Scientist: A loop tryptophan marks this site on the target, a DUF2911 domain-containing protein from Bacteroidota. The binder is a nanobody, and both chains are numbered sequentially, without antibody numbering.

Target: MKYLTTLLSTLLVSLFAFSTTIAQEVPNPRVSPTMISAITVNDTYVKVVYGMPFKNDREIFGQLVPFNEVWRTGANEATEITLTGDVDFGGSSVPAGHYALFTIPGPQEWTIILNNGLGQWGAFRYNQELDVARVTVPVENLEEVWEAFRIQLEDVDGVIHMMLRWDQTGVRVPITPLP

Starting nanobody: QVQLQESGGGLVQAGGSLRLSCAASGNTFSILPYGWYRQAPGKERELVASINPDGDTNYADSVKGRFTISRDNAKNTVYLQMNSLKPEDTAVYYCAAAPEFFGSNFKYFYRGVDYWGQGTQVTVSS

The predicted pose of the binder on its target:
């Protein structure tokens, strides 16, 4: 009776080992998840789709994301923004449409760029001739470390604040729906 | 998780050719960038060639015009065609995948987040 119970236990463990291959039918989550932030203010819908990388105890801006170079503004695919109405984007008039959202990080200020070049991986094919807006915003030094890169949208008295935060660096762009 | 297996290394005379293959397992092959790196004895591992999901490639200056990286999404395989080989190309060649990439180029890979193969030896005799 001892060997029969031992044999059954060994067989059951072997069967469990074979059952671990089911994940092939379901896509694995990305290491940097794709995130969506969206808001509607005064009948204008704004949606941002971006990859959300994590700091993981690394030096980000000025190192892994160099200063004064065009950045995809997230991970993997370039960030994209959708506007269903015309807006004032940080002082620039921008028609309703879909745009790539690139940035140029600097130590004291960032340039925020809306660009007609959709569907890019990274910023390797960035073409400045396709820019529709360039807006310079000051860096806000954050008290706490933001482990994940976040793009968040907030309604502040009819003005959408688009806030980009990672590590201890933040920037914001006011986006005002136009009539 | 991605697992990488290199093949195609070996001994070859200067001026010869080799084709390295990197078979990737996992369900995310087509959305990841891949690279070939090499490490000669006593030297740091260096980028040789890279390919992103859009098909754009980048090459180290020392191999431009001689090496070609390519990918076959149907076979989940990345290739490095090495022509006009020189003794200086002797190294262990590694396939790598970047499951997360947010920097400006492959030169600054953060090694702690990359998947690496076991390596394949390439030896070029004079």
């Amino acid at each position: 009776m001892k060997y029969l119970t031992t044999l059954l236990s060994t067989l059951l463990v072997s069967l469990f080992a074979f059952s671990t291959t089911i994940a092939q039918e379901v896509p694995n989550p990305r290491v940097s998840p794709t995130m969506i932030s969206a808001i509607t203010v005064n009948d204008t819908y704004v949606k941002v789709v971006y990859g959300m990388p994590f700091k993981n105890d690394r030096e980000i801006f000025g190192q892994l994301v160099p200063f004064n170079e065009v950045w995809r503004t997230g991970a993997n695919e370039a960030t994209e923004i959708t506007l269903t109405g015309d807006v004032d984007f940080g002082g620039s008039s921008v028609p309703a449409g879909h745009y790539a959202l690139f940035t140029i990080p600097g130590p004291q200020e960032w340039t925020i760029i809306l660009n007609n070049g959709l569907g890019q991986w990274g910023a390797f094919r960035y073409n400045q001739e396709l820019d529709v807006a360039r807006v310079t915003v000051p860096v806000e030094n954050l008290e706490e470390v933001w482990e994940a890169f976040r793009i968040q949208l907030e309604d502040v008295d009819g003005v959408i604040h688009m806030m980009l935060r990672w590590d201890q660096t933040g920037v914001r762009v006011p986006i005002t729906p136009l009539p | 998780q991605v697992q990488l297996q290199e093949s195609g290394g070996g001994l070859v005379q200067a001026g010869g050719s080799l084709r390295l293959s990197c078979a990737a397992s996992g369900n995310t092959f087509s959305i990841l960038p891949y690279g070939w790196y090499r490490q000669a004895p006593g030297k740091e591992r260096e980028l040789v060639a890279s390919i992103n999901p859009d098909g754009d490639t980048n090459y180290a200056d020392s191999v431009k015009g001689r090496f070609t990286i390519s990918r076959d999404n149907a076979k989940n395989t990345v290739y490095l065609q090495m022509n006009s080989l020189k003794p200086e190309d002797t190294a262990v060649y590694y396939c790598a995948a970047a499951p997360e990439f947010f920097g400006s180029n492959f030169k600054y890979f953060y090694r702690g987040v990359d998947y690496w193969g076991q390596g394949t030896q390439v030896t070029v005799s004079s």

Colleague: That tryptophan is W121. Every structure and outcome here is computed, not measured. Swaps are always in the binder, and each variant is compared with the parent sequence, the best so far.

Scientist: Take T28S with P53Y. CDR1's T28 grazes target N28, and CDR2's P53 rests on target W121. Is this variant a stronger binder in the predictions?

Colleague: No, far weaker, with no reliable pose. Tyrosine may crowd the tryptophan or loosen a turn that proline stiffens.

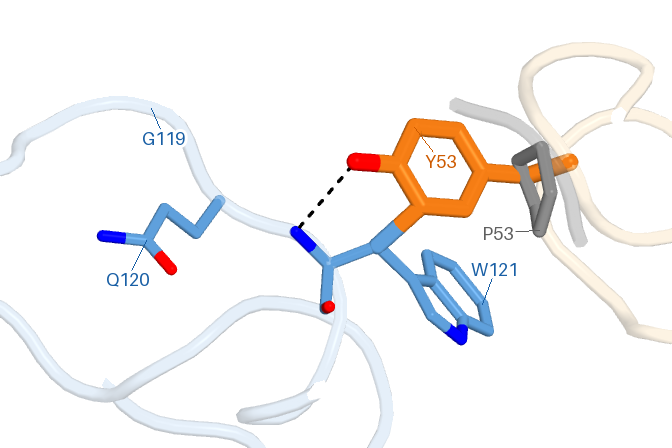
P53Y near target W121, with the old side chain gray, the new one orange and target residues blue. Here and below, any dashes link polar atoms that lie close in one sampled model; a bond that most other predictions lack is treated as absent in the text.

Scientist: Next, N27D, D56E and S104A. N27 hydrogen-bonds to target V26's backbone, D56 forms a salt bridge with target R125, and CDR3's S104 hydrogen-bonds to target E69. Is this predicted to be the better binder?

Colleague: No, predicted much worse, without a dependable placement. Aspartate and alanine both give up side-chain hydrogen-bond donors, which may matter.

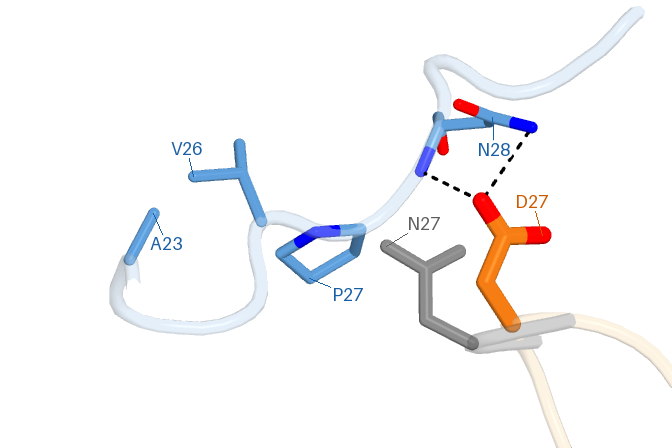
N27D beside target V26, P27 and N28.

Scientist: D54 hydrogen-bonds to target W121's backbone. F101 lies against target W121 and F124, its backbone bonding to R72 and N76. What do D54G and F101L do to predicted affinity?

Colleague: They lower it sharply, and the pose is uncertain. Branched leucine may fit that aromatic surface poorly.

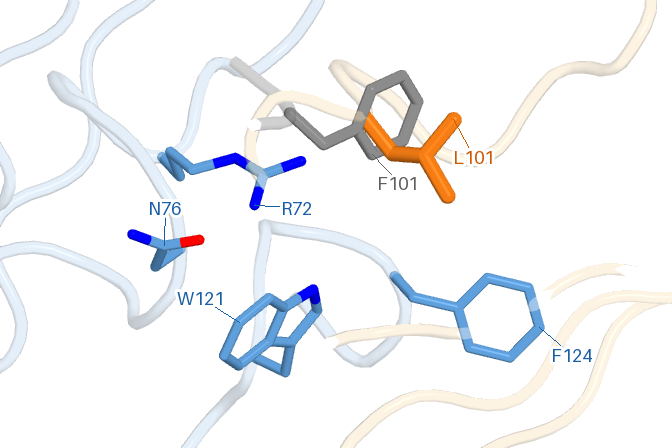
F101L among target R72, N76, W121 and F124.

Scientist: Now N52R, F101L and F102Y. N52 touches target W121, F101 is as before, and F102 fills a pocket of target P53, R58, I60, L64, V65, A75 and W166. Does the target get a stronger predicted partner?

Colleague: No, a far weaker one, with no settled pose. Tyrosine's hydroxyl could be unwelcome in that largely greasy pocket, but L101 is present again too.

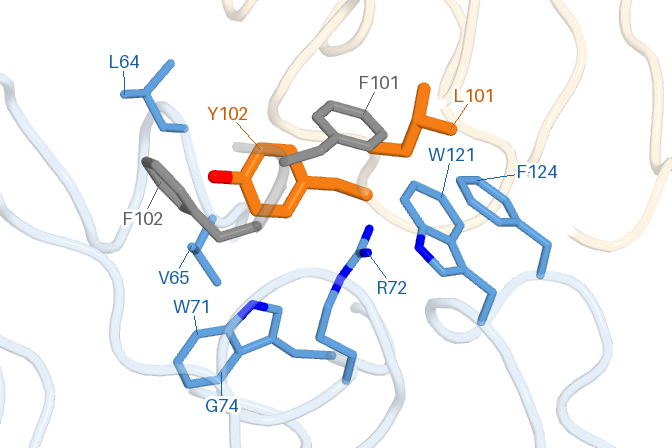
F102Y and F101L near target L64, W71 and W121, overlaid on the parent's pose.

Scientist: G103's backbone bonds to target R72, and V113 brushes target R58. Predict the consequence of G103R with V113Y.

Colleague: Probably much weaker engagement, with no convincing pose. Arginine may be too large, and repelled by the target's arginines.

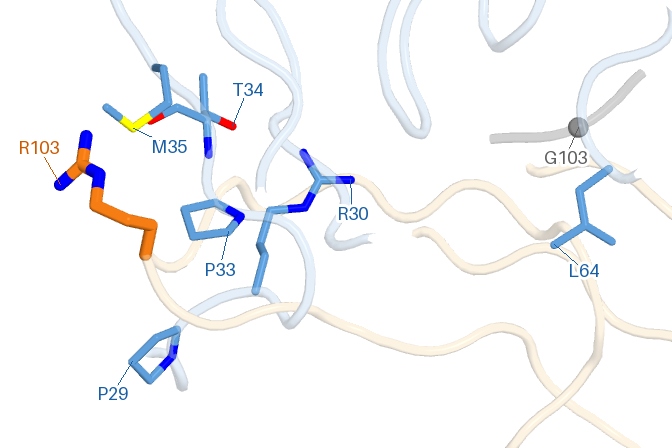
G103R with target R30 and L64, overlaid on the parent's pose.

Scientist: F102 occupies that pocket, and Y108 skims target L64. Is the F102L, Y108I variant a stronger binder as modelled?

Colleague: No, much weaker, and it cannot be placed confidently. Leucine plausibly underfills the pocket.

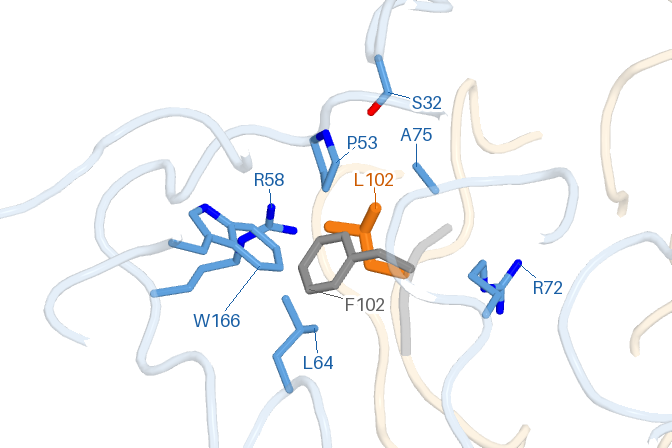
F102L among target P53, R58, L64 and W166.

Scientist: F101 meets the target's two aromatics, while G112 has no lasting contact. Is F101M with G112M predicted to be better?

Colleague: Yes, predicted better, so it becomes the parent sequence. M101 keeps its backbone bonds and leans on target R72, while M112 reaches target L64. Binder N105 gains a bond to target E69 and binder Y108 meets target P66, though binder D54 loses its bond. The added packing may help, but neither swap is isolated.

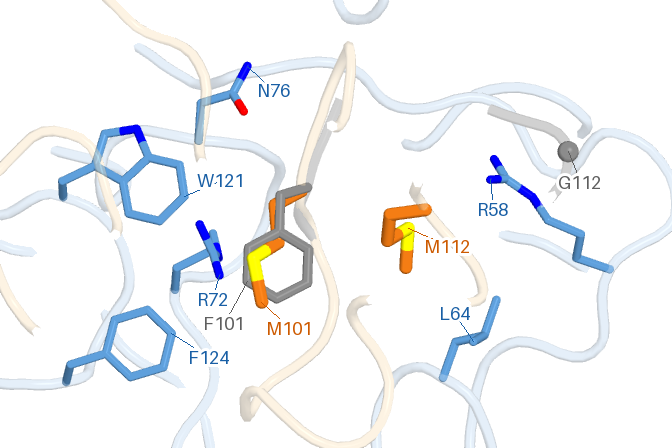
F101M and G112M with target L64, R72 and W121.

Scientist: D54 now just rests on target W121, and M101 contacts target R72 and N76. What do D54G and M101L do to predicted affinity?

Colleague: They cut it steeply, leaving no trustworthy pose. Every variant with L101 has fared badly, suggesting a shape problem, though it never appears alone.

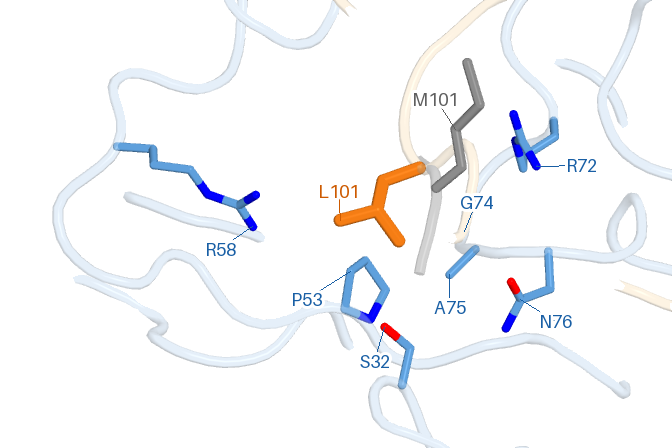
M101L with target R72, A75 and N76.

Scientist: N52 touches target W121, and F106 touches target F124. Do N52K and F106V give the target a stronger predicted partner?

Colleague: No, a much weaker one, with an unresolved pose. Valine offers less surface, and lysine adds positive charge near target R125; either could hurt.

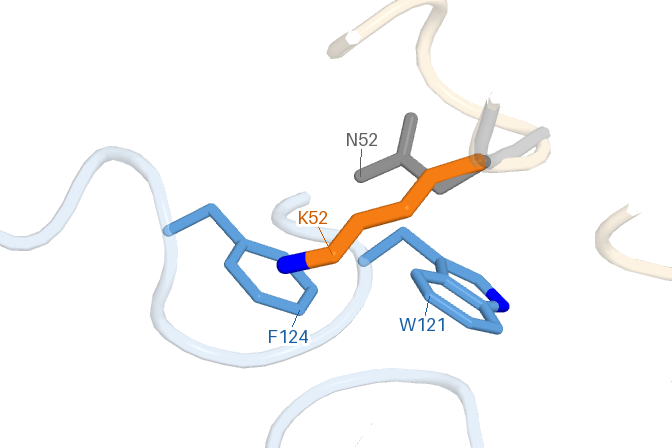
N52K beside target W121 and F124, overlaid on the parent's pose.

Scientist: G103 bonds to target R72, N105 to target E69, and Y108 covers target Q63, L64 and P66. Predict the consequence of G103D, N105L and Y108H.

Colleague: Probably far weaker engagement, without a credible pose. Leucine cannot replace asparagine's hydrogen bond, and aspartate may be costly to bury.

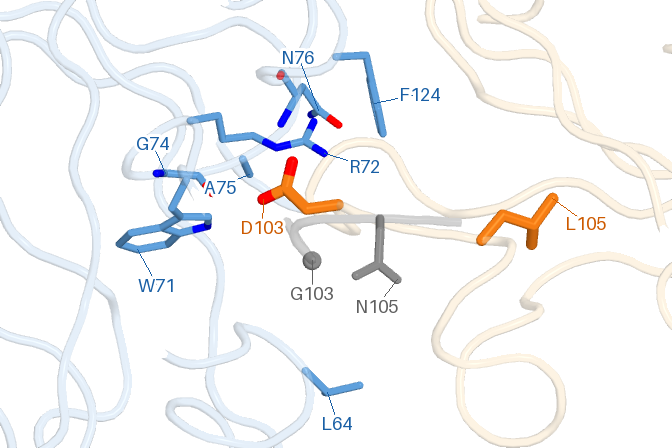
G103D and N105L near target L64, W71 and R72, overlaid on the parent's pose.

Scientist: G55 has no regular contact, and G103 has its backbone bond to target R72. Is the G55D, G103S variant computed to bind more strongly?

Colleague: Yes, stronger, and both swaps carry forward. S103 keeps that bond and adds one to target L64's backbone, while D55 only grazes target R125. Binder S104 shifts from target P66 to W71. A small hydroxyl plausibly fits where charged side chains don't, though D55 may contribute.

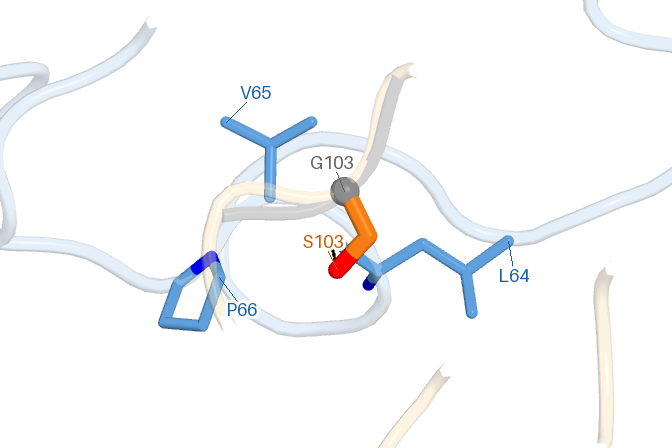
G103S beside target L64, V65 and P66.

Scientist: Consider D54A, P99L and S103T. D54 touches target W121, P99 touches target V31, and S103 bonds to target L64 and R72. Is this predicted to be the better binder?

Colleague: Yes, predicted better, making it the parent sequence. T103 keeps both bonds, L99 stays on target V31, and A54 makes only glancing contact. Binder D56 and F109 gain target F124, while binder M112 leaves target L64 and binder Y108 loses a bond to target Q63. These mixed changes don't clearly explain the gain.

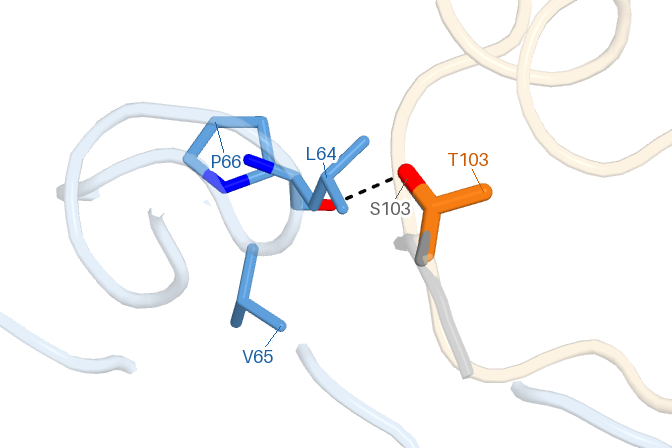
S103T beside target L64, V65 and P66.

Scientist: S104 lightly touches target L64, P66, E69 and V70, and F109 lies on target F124. What do S104R and F109I do to predicted affinity?

Colleague: They lower it greatly, and no pose is reliable. Arginine may lack room despite the nearby glutamate, and isoleucine gives up an aromatic contact.

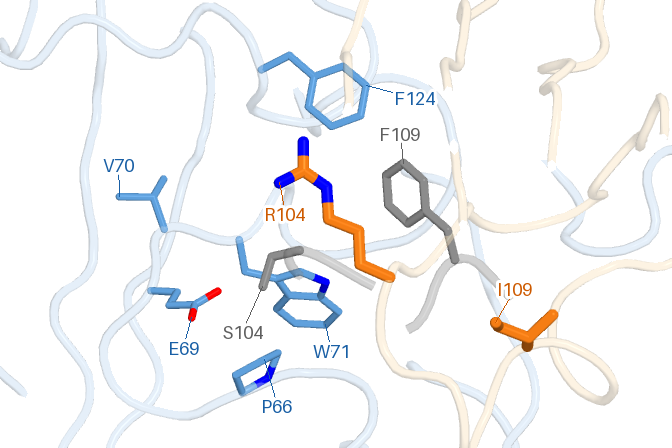
S104R and F109I with target E69, W71 and F124, overlaid on the parent's pose.

Scientist: T28 now rests on target P27, and N52 on target W121. Do T28S and N52R give the target a stronger predicted partner?

Colleague: No, a weaker one. S28 retains only faint contact. R52 reaches target F124 as well as W121, but binder D56 loses F124, so the longer side chain may merely displace a neighbor.

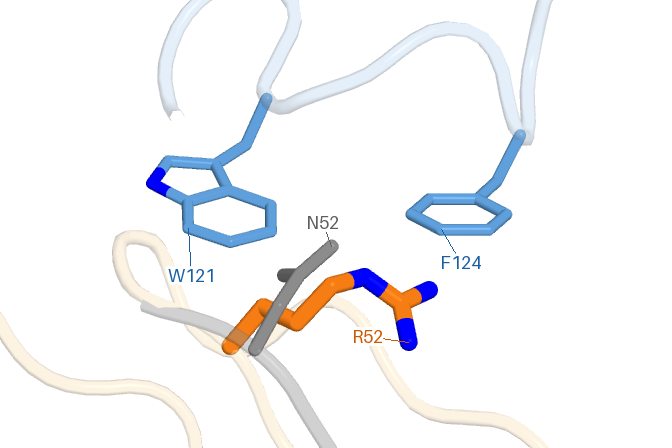
N52R against target W121 and F124.

Scientist: A54 brushes target W121 and R125. M101 touches target W121 and bonds to R72 and N76. Predict the consequence of A54G with M101F.

Colleague: Probably little change in engagement, so the parent sequence stays. G54's backbone bonds to target R125, and F101 adds target F124. Binder F109 loses F124, and binder T103 loses its bond to target L64, so gains and losses may cancel. Glycine's tolerance here strengthens the suspicion against L101.

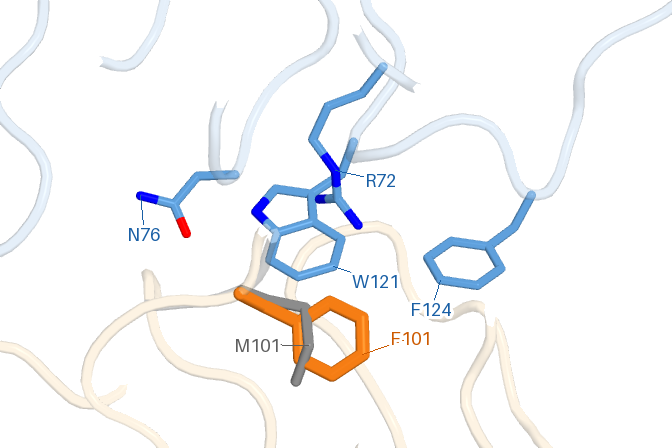
M101F among target R72, N76, W121 and F124.

Scientist: I31 skims target R30, D56 contacts target F124 and pairs with R125, and S104 grazes the target loop around E69. Is the I31E, D56Q, S104Y variant a stronger binder in the model?

Colleague: No, far weaker, with no dependable pose. Glutamine cannot form the salt bridge, and tyrosine may crowd the loop.

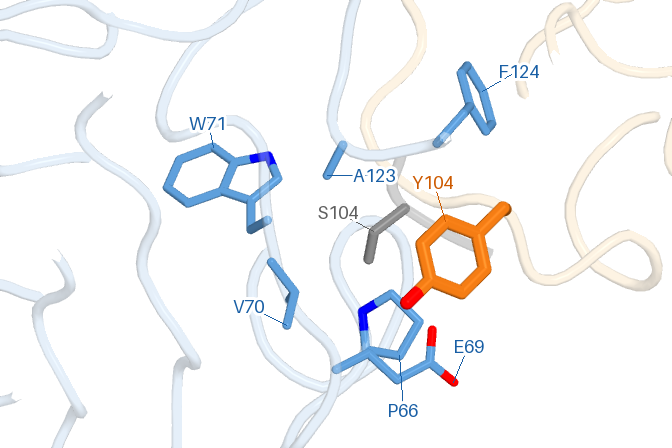
S104Y near target P66, E69 and W71.

Scientist: With N52 on target W121 and D56 paired with target R125, is N52W with D56Q predicted to be better?

Colleague: No, predicted worse. W52 touches target W121 and F124, but Q56 hardly reaches target R125, and binder F109 loses F124. The extra ring apparently fails to offset those losses.

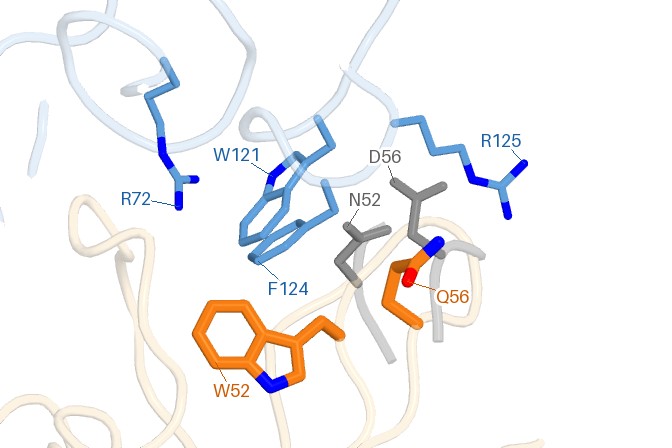
D56Q and N52W with target W121, F124 and R125.

Scientist: Binder P33 sits on target W121, and L99 on target V31. What do P33S and L99A do to predicted affinity?

Colleague: They lower it substantially. S33 scarcely meets the tryptophan, A99 still touches target V31, and binder S104 replaces F109 on target F124. Thinner nonpolar packing is a plausible cause.

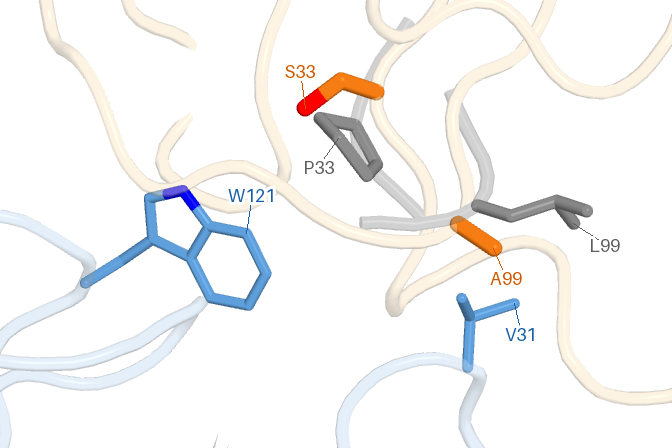
L99A and P33S with target V31 and W121.

Scientist: Which design comes out best overall?

Colleague: The one carrying D54A, G55D, P99L, F101M, G103T and G112M. It is predicted to bind far better than the start, with a confidently modelled interface.

Its sequence: QVQLQESGGGLVQAGGSLRLSCAASGNTFSILPYGWYRQAPGKERELVASINPADDTNYADSVKGRFTISRDNAKNTVYLQMNSLKPEDTAVYYCAAALEMFTSNFKYFYRMVDYWGQGTQVTVSS

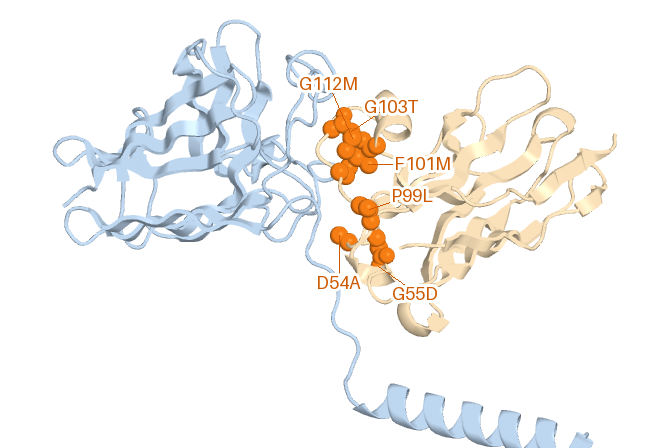
The whole final complex, with the target pale blue, the binder pale orange and side chains that differ from the start as orange spheres.

Scientist: So what does this target want?

Colleague: The predictions favor a CDR3 that sinks F102 into the pocket by target W166 and bonds its backbone to target W71, R72 and N76. In the binder, they favor methionine or phenylalanine at 101, threonine or serine at 103, and a small residue at 104. Binder P33, N52 and P53 cradle target W121, while binder Y108 and F109 cover target P66 and F124. Binder D56 and E100 supply acids for target R125 and R58, and binder N105 bonds to target E69.

Since swaps always come in groups, the cautions are inferences. The predictions argue against leucine at binder position 101, replacing F102, charge at 103, bulk at 52 or 104, and removing the acid at 56.